Biochemist: The target is a peptidase inhibitor family I36 protein, and the site mixes tyrosine rings and an isoleucine with charged and hydroxyl-bearing side chains. How does a helical minibinder of 63 residues cover the greasy parts while satisfying their polar neighbours?

The target sequence is: MRKHVLGTLAGAGALAGVMITAPAAHAEPDPPGCPKGYFCAYSEPDQRGTLLMKTAGDWSGEIHSVGSVFNNGYVFPGADHIDLSYGYTTSVRHICLHYNPGPGQYKANIIYATIGTVKWRGEC

The starting binder is: LPGMTTESLEQLLAQAQELRDELRREVARMKRSAANSAELEALVRRIERLIAAVEAELRRRAQ

The two are predicted to dock like this:
């Protein structure tokens, strides 16, 4: 979006082009090592520590000791949200993550979890 | 921890305490069924160390 033109005017303050648009949700800056288009996992909470993995596609395996995750995916209906499975020894948990910047949750702290699958999907 | 805001540390503490309590209950269930709980117990100890570190940092900031 741009500029609004401004255009011209008549008088000092009345502009037909002055738009108070509802702010589009502004994407949070890319976390370290996590360019747009990727799901990323980090060793510490709040996307700190070491980048443990990043993927632009579905992934399965085991990444241990994960502190946090971030979905920096592109907007792409049908394939821009993440079904994440992770767990602790005897349990498997699931969370669905919106893409950055939301409006839904797009990042999470998952203290020392093991991630098992990352699947791109449509809306949570 | 030193790079986290106080609000983030408080949220992390609450989350870690809840997880620790949940996993302690799971360890107790495993012991009651004679399942091997050693790996989960080690994880609980890691989380306990994280809790202690976050508590210490919050105390330091309050001084």
């Amino acid at each position: 979006m741009r500029k609004h033109v401004l255009g011209t005017l008549a008088g000092a303050g009345a502009l037909a082009g002055v738009m108070i648009t509802a702010p589009a949700a502004h994407a949070e800056p890319d976390p370290p090592g996590c360019p747009k288009g990727y799901f990323c996992a980090y060793s510490e909470p709040d996307q700190r520590g070491t980048l443990l993995m990043k993927t632009a596609g579905d992934w399965s395996g085991e990444i241990h000791s994960v502190g946090s995750v971030f979905n920096n995916g592109y907007v792409f209906p049908g394939a821009d949200h993440i079904d994440l499975s992770y767990g602790y020894t005897t349990s498997v948990r699931h969370i669905c993550l919106h893409y950055n910047p939301g409006p839904g949750q797009y990042k999470a702290n998952i203290i020392y979890a093991t991630i098992g699958t990352v699947k791109w999907r449509g809306e949570c | 921890l030193p790079g986290m805001t106080t609000e983030s540390l408080e949220q992390l503490l609450a989350q870690a305490q809840e997880l620790r309590d949940e996993l302690r209950r799971e360890v107790a269930r495993m012991k009651r069924s004679a399942a091997n709980s050693a790996e989960l117990e080690a994880l609980v100890r890691r989380i306990e160390r994280l809790i202690a570190a976050v508590e210490a940092e919050l105390r330091r900031r309050a001084q």

Structural biologist: It starts with two helices against the target's strands and loops, and we can compare each variant with the best design so far. All structures and outcomes here are computed predictions, untested by experiment.

Biochemist: The first step is R46F. Binder R46, on helix 2, hydrogen-bonds to target S65 and rests against Y112. Would the swap improve predicted binding?

Structural biologist: No, it is a large setback. The binder has no reliable placement, so its new contacts are unknown. Phenylalanine gives up both charge and hydrogen bonding, and either may matter here.

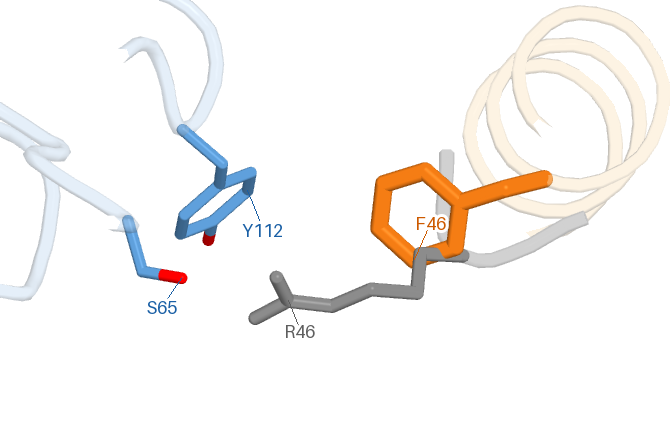
R46F beside target S65 and Y112, with the old side chain gray, the new one orange and target residues blue. Throughout, dashed lines are the polar contacts of just the one model drawn; the text counts only contacts that most of the models share.

Biochemist: Binder E39 grazes target T89, while L43 lies against target Y88 and Y112. How is predicted binding affected by E39N/L43Y?

Structural biologist: Very negatively. N39 still grazes T89. Y43 keeps Y88 and hydrogen-bonds to target T114 but leaves Y112, and binder E26 loses its hydrogen bond to target T90. Tyrosine may be too bulky, though the two substitutions aren't separated.

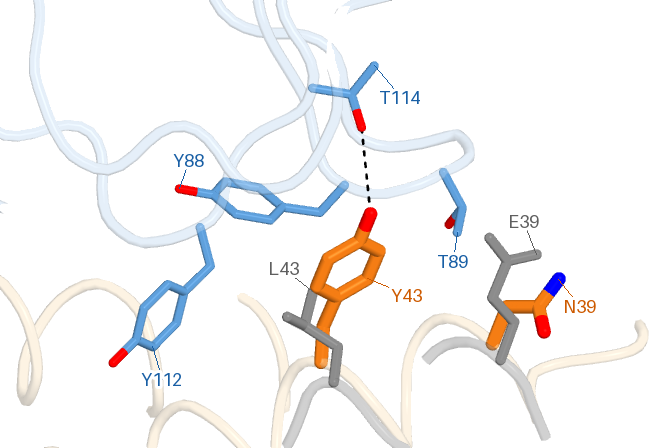
E39N/L43Y with target Y88, T89, Y112 and T114.

Biochemist: R46K/A52E changes the arginine at target S65 and Y112, plus an alanine with no steady contact. Good or bad for modelled binding?

Structural biologist: Good, and both substitutions carry forward. K46 leans on Y112, here without the S65 bond, and E52 stays off the target. Lysine preserves a positive charge on a flexible stem, but the contacts don't explain the gain.

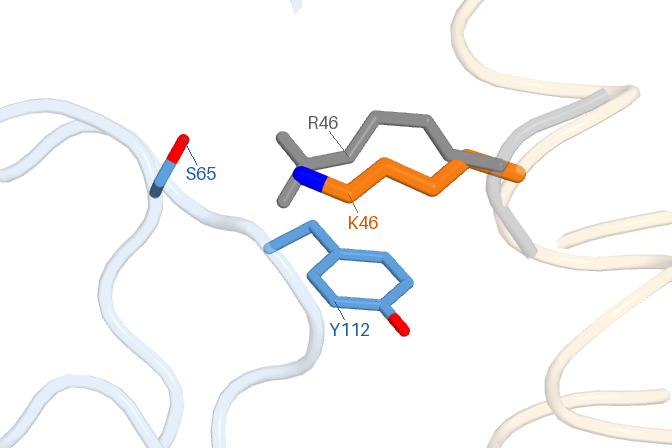
R46K with target S65 and Y112.

Biochemist: On binder helix 1, Q15 hydrogen-bonds to the backbone of target N109 and touches I111, while M30 brushes target T90. Is predicted binding diminished in Q15W/M30N?

Structural biologist: Yes, greatly. W15 reaches target Y88, I110 and I111 but lacks the backbone bond, and N30 has no lasting contact. Binder E39 settles against target T89, while binder L19 loses I111. The big ring plausibly disturbs its neighbour's packing as well as costing a polar anchor.

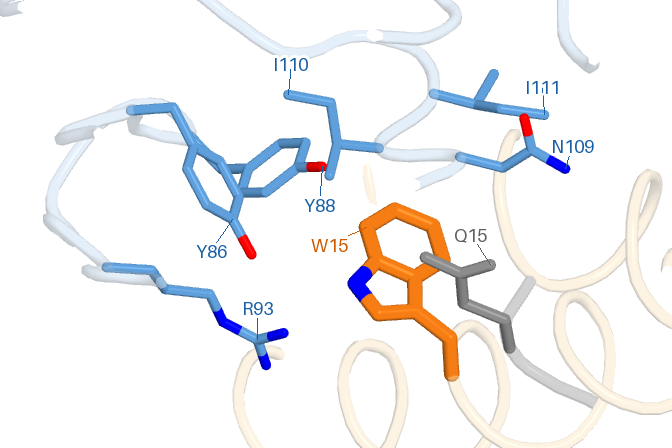
Q15W among target Y88, N109, I110 and I111.

Biochemist: Neither binder L1 nor E18 touches the target consistently. Does L1M/E18A improve the modelled fit?

Structural biologist: Yes, predicted binding improves, and both are kept. M1 skims target R48, whose hydrogen bond to the binder backbone moves from G3 to P2. Binder L12 gains target N109, I47 trades target Y112 for I111, and M4 leaves target P45. The benefit may be indirect, and neither substitution can claim it alone.

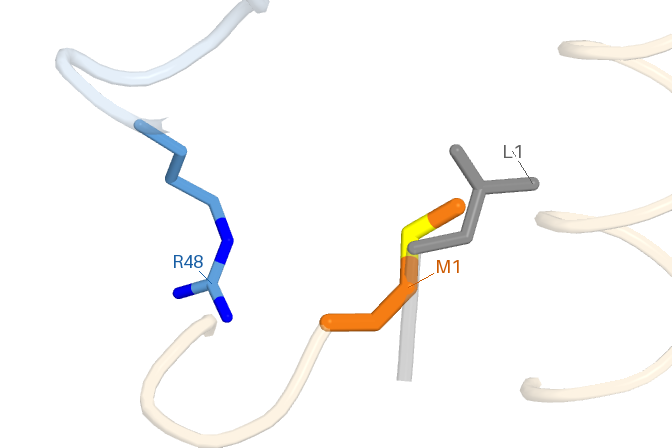
L1M with target R48.

Biochemist: Binder G3 now has no steady partner, while K46 bonds to target S65 and lies on Y112. Is G3Y/K46I expected to make a weaker binder?

Structural biologist: Yes, a far weaker one in the prediction, with no dependable bound arrangement. As with R46F, a hydrophobic group replaces the positive charge, which may be the trouble, though losing the flexible glycine could contribute.

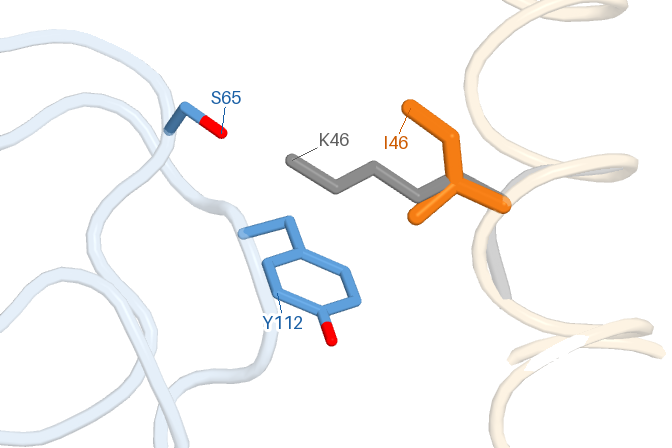
K46I laid onto the earlier design's pose, with target S65 and Y112.

Biochemist: Binder L19 sits against target Y88 and I111, and L40 just reaches target T89. Would moving to L19F/L40N improve predicted binding?

Structural biologist: No, it is a major setback. Both new residues keep those contacts, but binder L12 loses I111 and binder L23 loses Y88. I suspect the larger ring keeps the neighbouring leucines from seating.

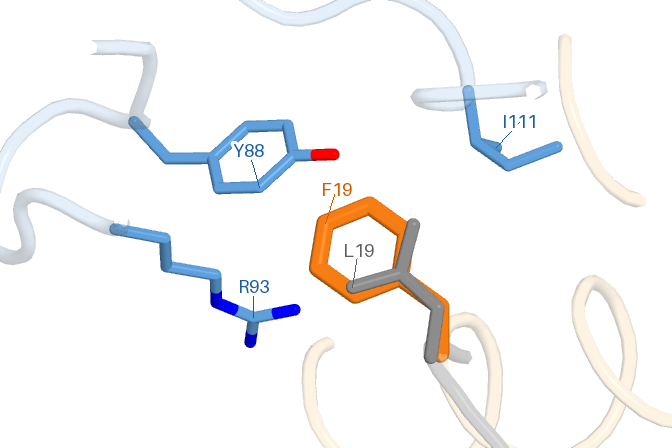
L19F with target Y88, R93 and I111.

Biochemist: The backbone of binder P2 bonds to target R48, and E26 rests on target T90. What does P2I/E26S do to computed binding?

Structural biologist: It lowers it. I2 loses the bond, S26 only grazes T90, and binder Q15 loses its packing against target N109. Proline may hold the backbone ready for R48, and serine may be too short for T90.

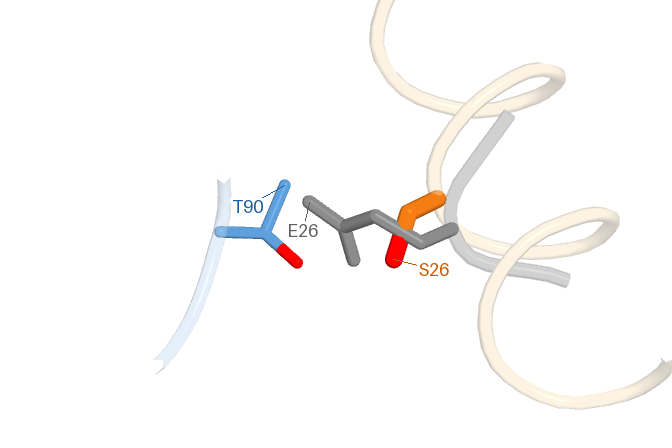
E26S with target T90.

Biochemist: Binder L12 nestles among target P45, N109 and I111, and binder I47 also meets I111. Is L12K/I47E good or bad for predicted binding?

Structural biologist: Very bad. No trustworthy docking emerges. The likely cost is putting charged groups against a largely nonpolar patch, where they must shed water for little return.

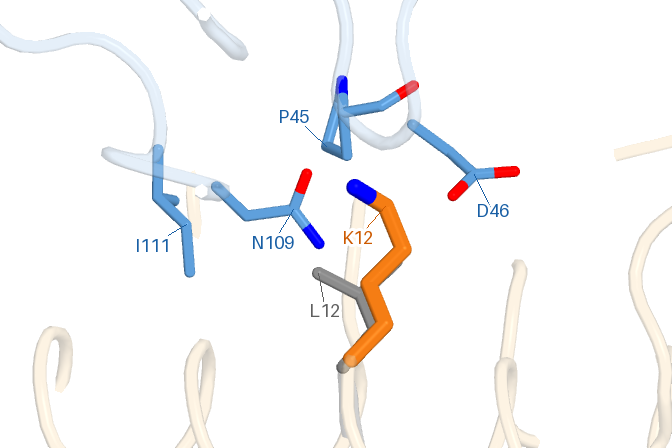
L12K laid onto the earlier design's pose, with target P45, D46, N109 and I111.

Biochemist: E26M/K46N replaces the glutamate on target T90 and the lysine at target S65 and Y112. Is modelled binding diminished?

Structural biologist: Yes, severely, and the binder's position becomes uncertain. Asparagine is polar but short and neutral, suggesting that position 46 needs reach or charge. E26M may share the blame.

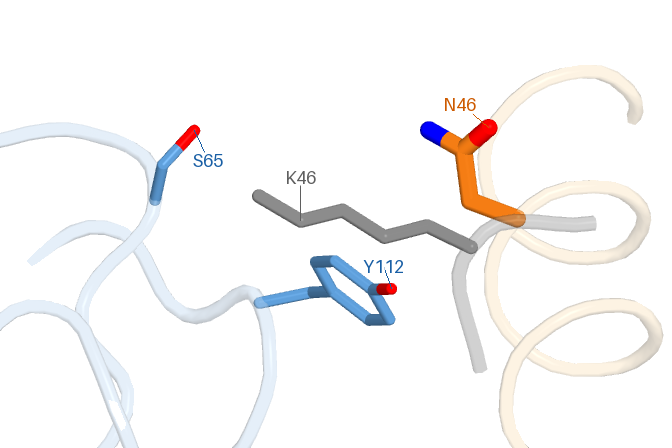
K46N with target S65 and Y112.

Biochemist: Binder E22 forms a salt bridge with target R93, a helical turn from E26 on target T90. Does E22Y/E26N improve complementarity?

Structural biologist: No, predicted binding worsens sharply, leaving no credible complex to inspect. Neither replacement offers R93 a negative charge, so the missing salt bridge is a reasonable suspect.

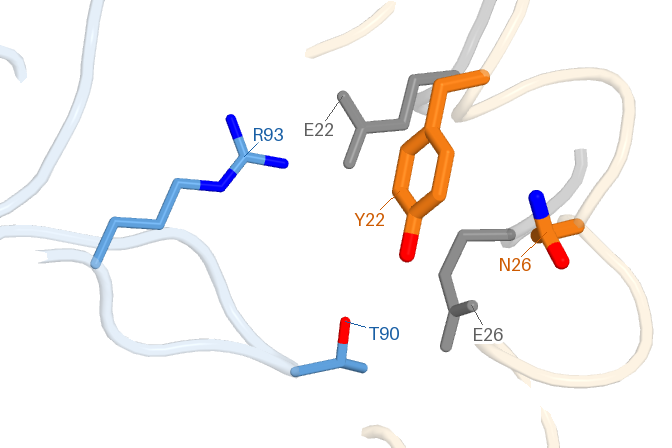
E22Y/E26N with target T90 and R93.

Biochemist: Binder L12 covers target P45, N109 and I111, and L19 covers target Y88 and I111. Does L12F/L19K weaken predicted binding?

Structural biologist: Yes, by a lot, and the binder shifts. F12 loses P45 and K19 loses I111. Binder A16 picks up I111 and the M1 backbone bonds to target D46, but binder M4 leaves D46, and P2 and Q15 lose their hydrogen bonds. Added bulk and charge probably spoil the fit around I111.

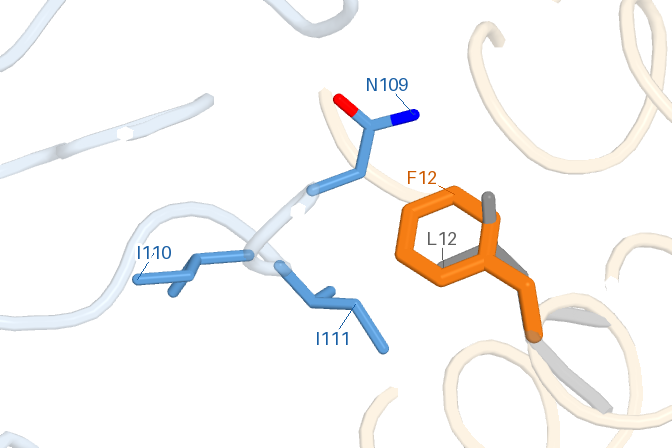
L12F with target N109, I110 and I111, the old binder laid onto the new pose.

Biochemist: Binder L43 contacts target Y88 and Y112. Would swapping the best design so far for the L43T variant improve things?

Structural biologist: Yes, it is a predicted improvement, and it carries forward. T43 keeps only Y88, and binder Q15 loses its packing on target N109. However, binder E26 now hydrogen-bonds to target T90, M30 rests against T90, and E39 bonds to target T89. A smaller side chain may let both helices settle toward that loop.

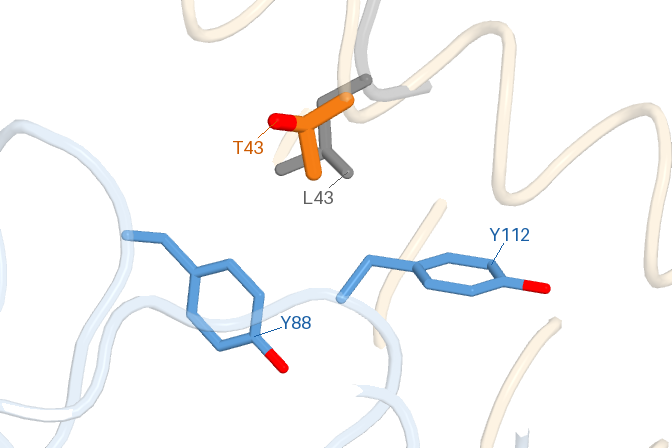
L43T with target Y88 and Y112.

Biochemist: Binder S8 brushes target D46, and L40 now lies against target Y88 and T89. How does predicted binding respond to S8Y/L40F?

Structural biologist: Negatively. Y8 hydrogen-bonds to target D46 and N109, F40 keeps its partners, and binder E26 and I47 gain packing on target T89 and Y112, respectively. Yet the loop contacts that came with L43T all disappear. Perhaps phenylalanine props that end away.

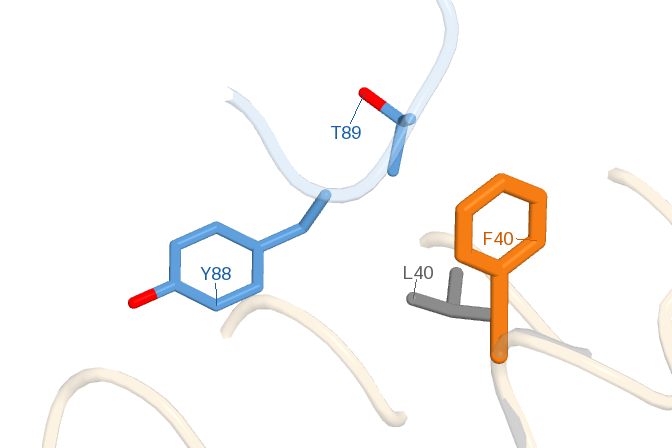
L40F with target Y88 and T89.

Biochemist: S8E/E39Y changes that serine near target D46 and the glutamate bonded to target T89. Good or bad for computed binding?

Structural biologist: Neither, so the best design so far stays. E8 has no steady partner, and Y39 skims target H64, S65 and T114. Binder E26 trades its bond to target T90 for packing on T89, while M30 leaves T90 and L40 leaves T89. The contacts don't explain why these losses cost so little.

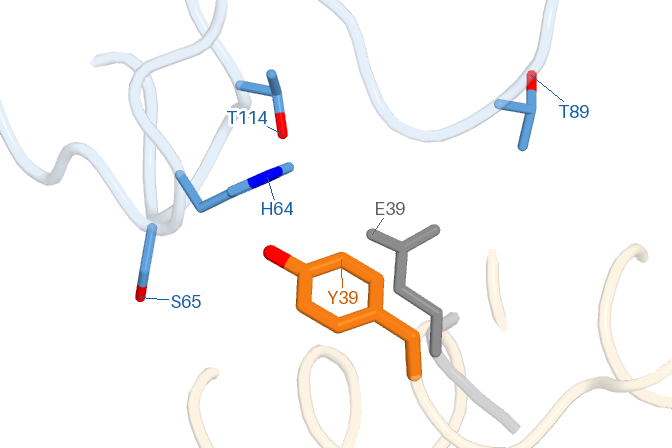
E39Y with target H64, S65, T89 and T114.

Biochemist: Binder E22 pairs with target R93, and L50 rests on target P45 and Y112. Is expected binding diminished in E22Q/L50R?

Structural biologist: Yes, drastically, with no well-defined placement. Glutamine cannot form the salt bridge, and arginine brings charge to a nonpolar contact. Either could be responsible.

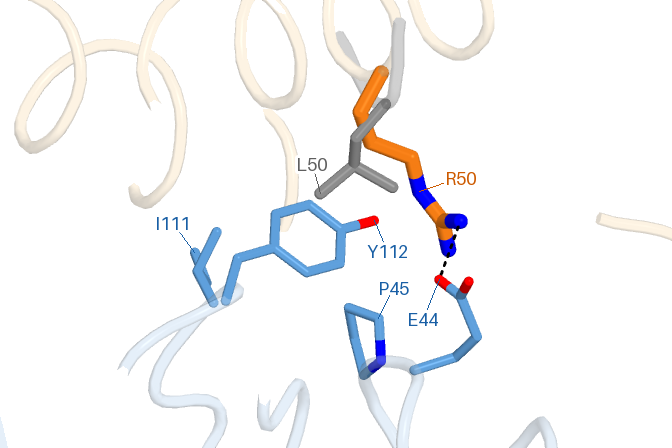
L50R with target E44, P45, I111 and Y112.

Biochemist: Binder G3 lacks a steady contact, while L40 meets target Y88 and T89. Does G3S/L40S make a better match?

Structural biologist: No, predicted binding worsens. S3 grazes target D46, and S40 hydrogen-bonds to T89 but gives up Y88. Binder I47 gains target Y112, while E39 loses its T89 bond and M30 leaves target T90. A small hydroxyl group seems a poor exchange for leucine's packing, although G3S may also matter.

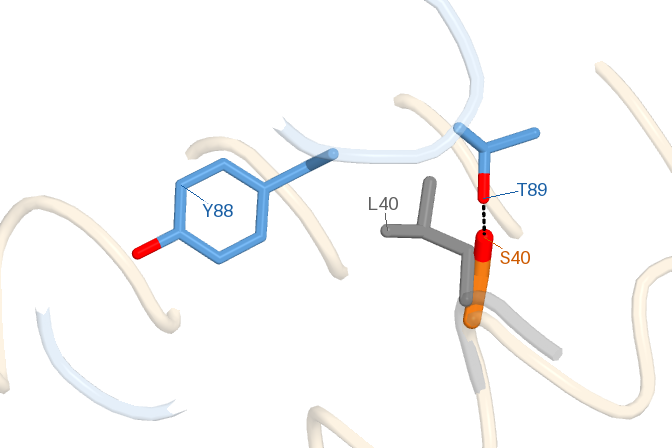
L40S with target Y88 and T89.

Biochemist: Binder M1 lightly touches target R48, and the P2 backbone bonds to it. Does M1L/P2S make a weaker binder?

Structural biologist: No, predicted binding is essentially unchanged, and the pair isn't kept. L1 and S2 both just brush R48. That backbone bond therefore looks dispensable, and its loss alone is unlikely to explain P2I/E26S.

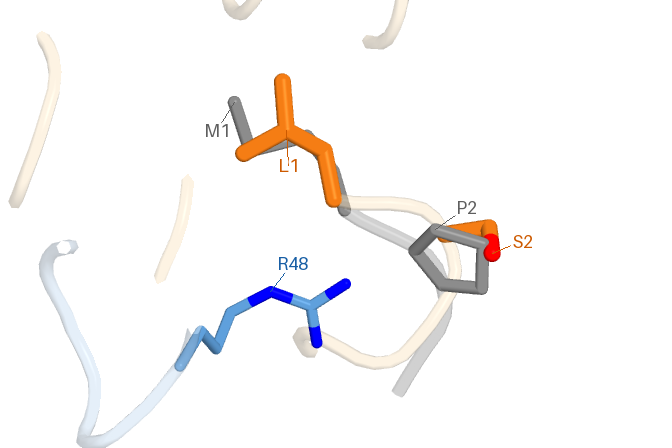
M1L/P2S with target R48.

Biochemist: Which design ranks best overall?

Structural biologist: The one carrying L1M/E18A/L43T/R46K/A52E. It is predicted to bind far better than the start, with a confidently modelled interface.

Its sequence is: MPGMTTESLEQLLAQAQALRDELRREVARMKRSAANSAELEATVRKIERLIEAVEAELRRRAQ

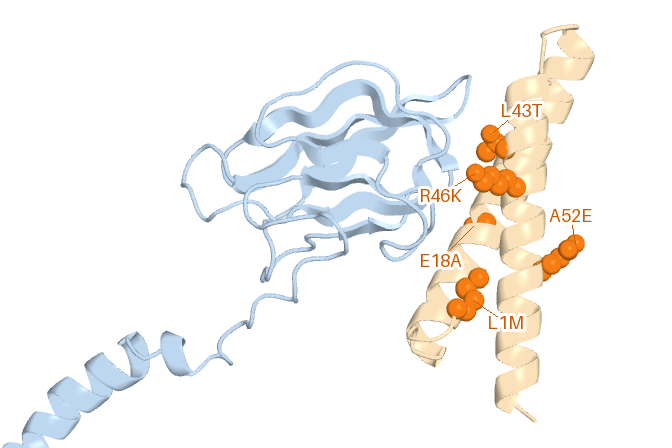
The whole final complex, with the target pale blue, the binder pale orange and side chains that differ from the start as orange spheres.

Biochemist: So what does this target want from a binder?

Structural biologist: The predictions favor an aliphatic core, with binder L12, L19, L23, L40, I47 and L50 covering target P45, Y88, I111 and Y112. Around it they favor polar side chains with reach: binder Q15 for the target N109 backbone, an acidic E22 for target R93, and a long, positive residue at 46 for target S65 and Y112. At binder position 43 they prefer a small threonine, which accompanies contacts from binder E26, M30 and E39 to the target's T89 and T90 loop.

They disfavor charges or large rings in the core, a short polar residue at 40, bulk at 15 or 43, and neutral residues at 22 or 46. Most of that rests on paired substitutions, and only R46F and L43T isolate a position. The binder's first two residues and positions 8 and 39 tolerate some change, but a new hydrogen bond is no guarantee of better predicted binding when contacts elsewhere are lost.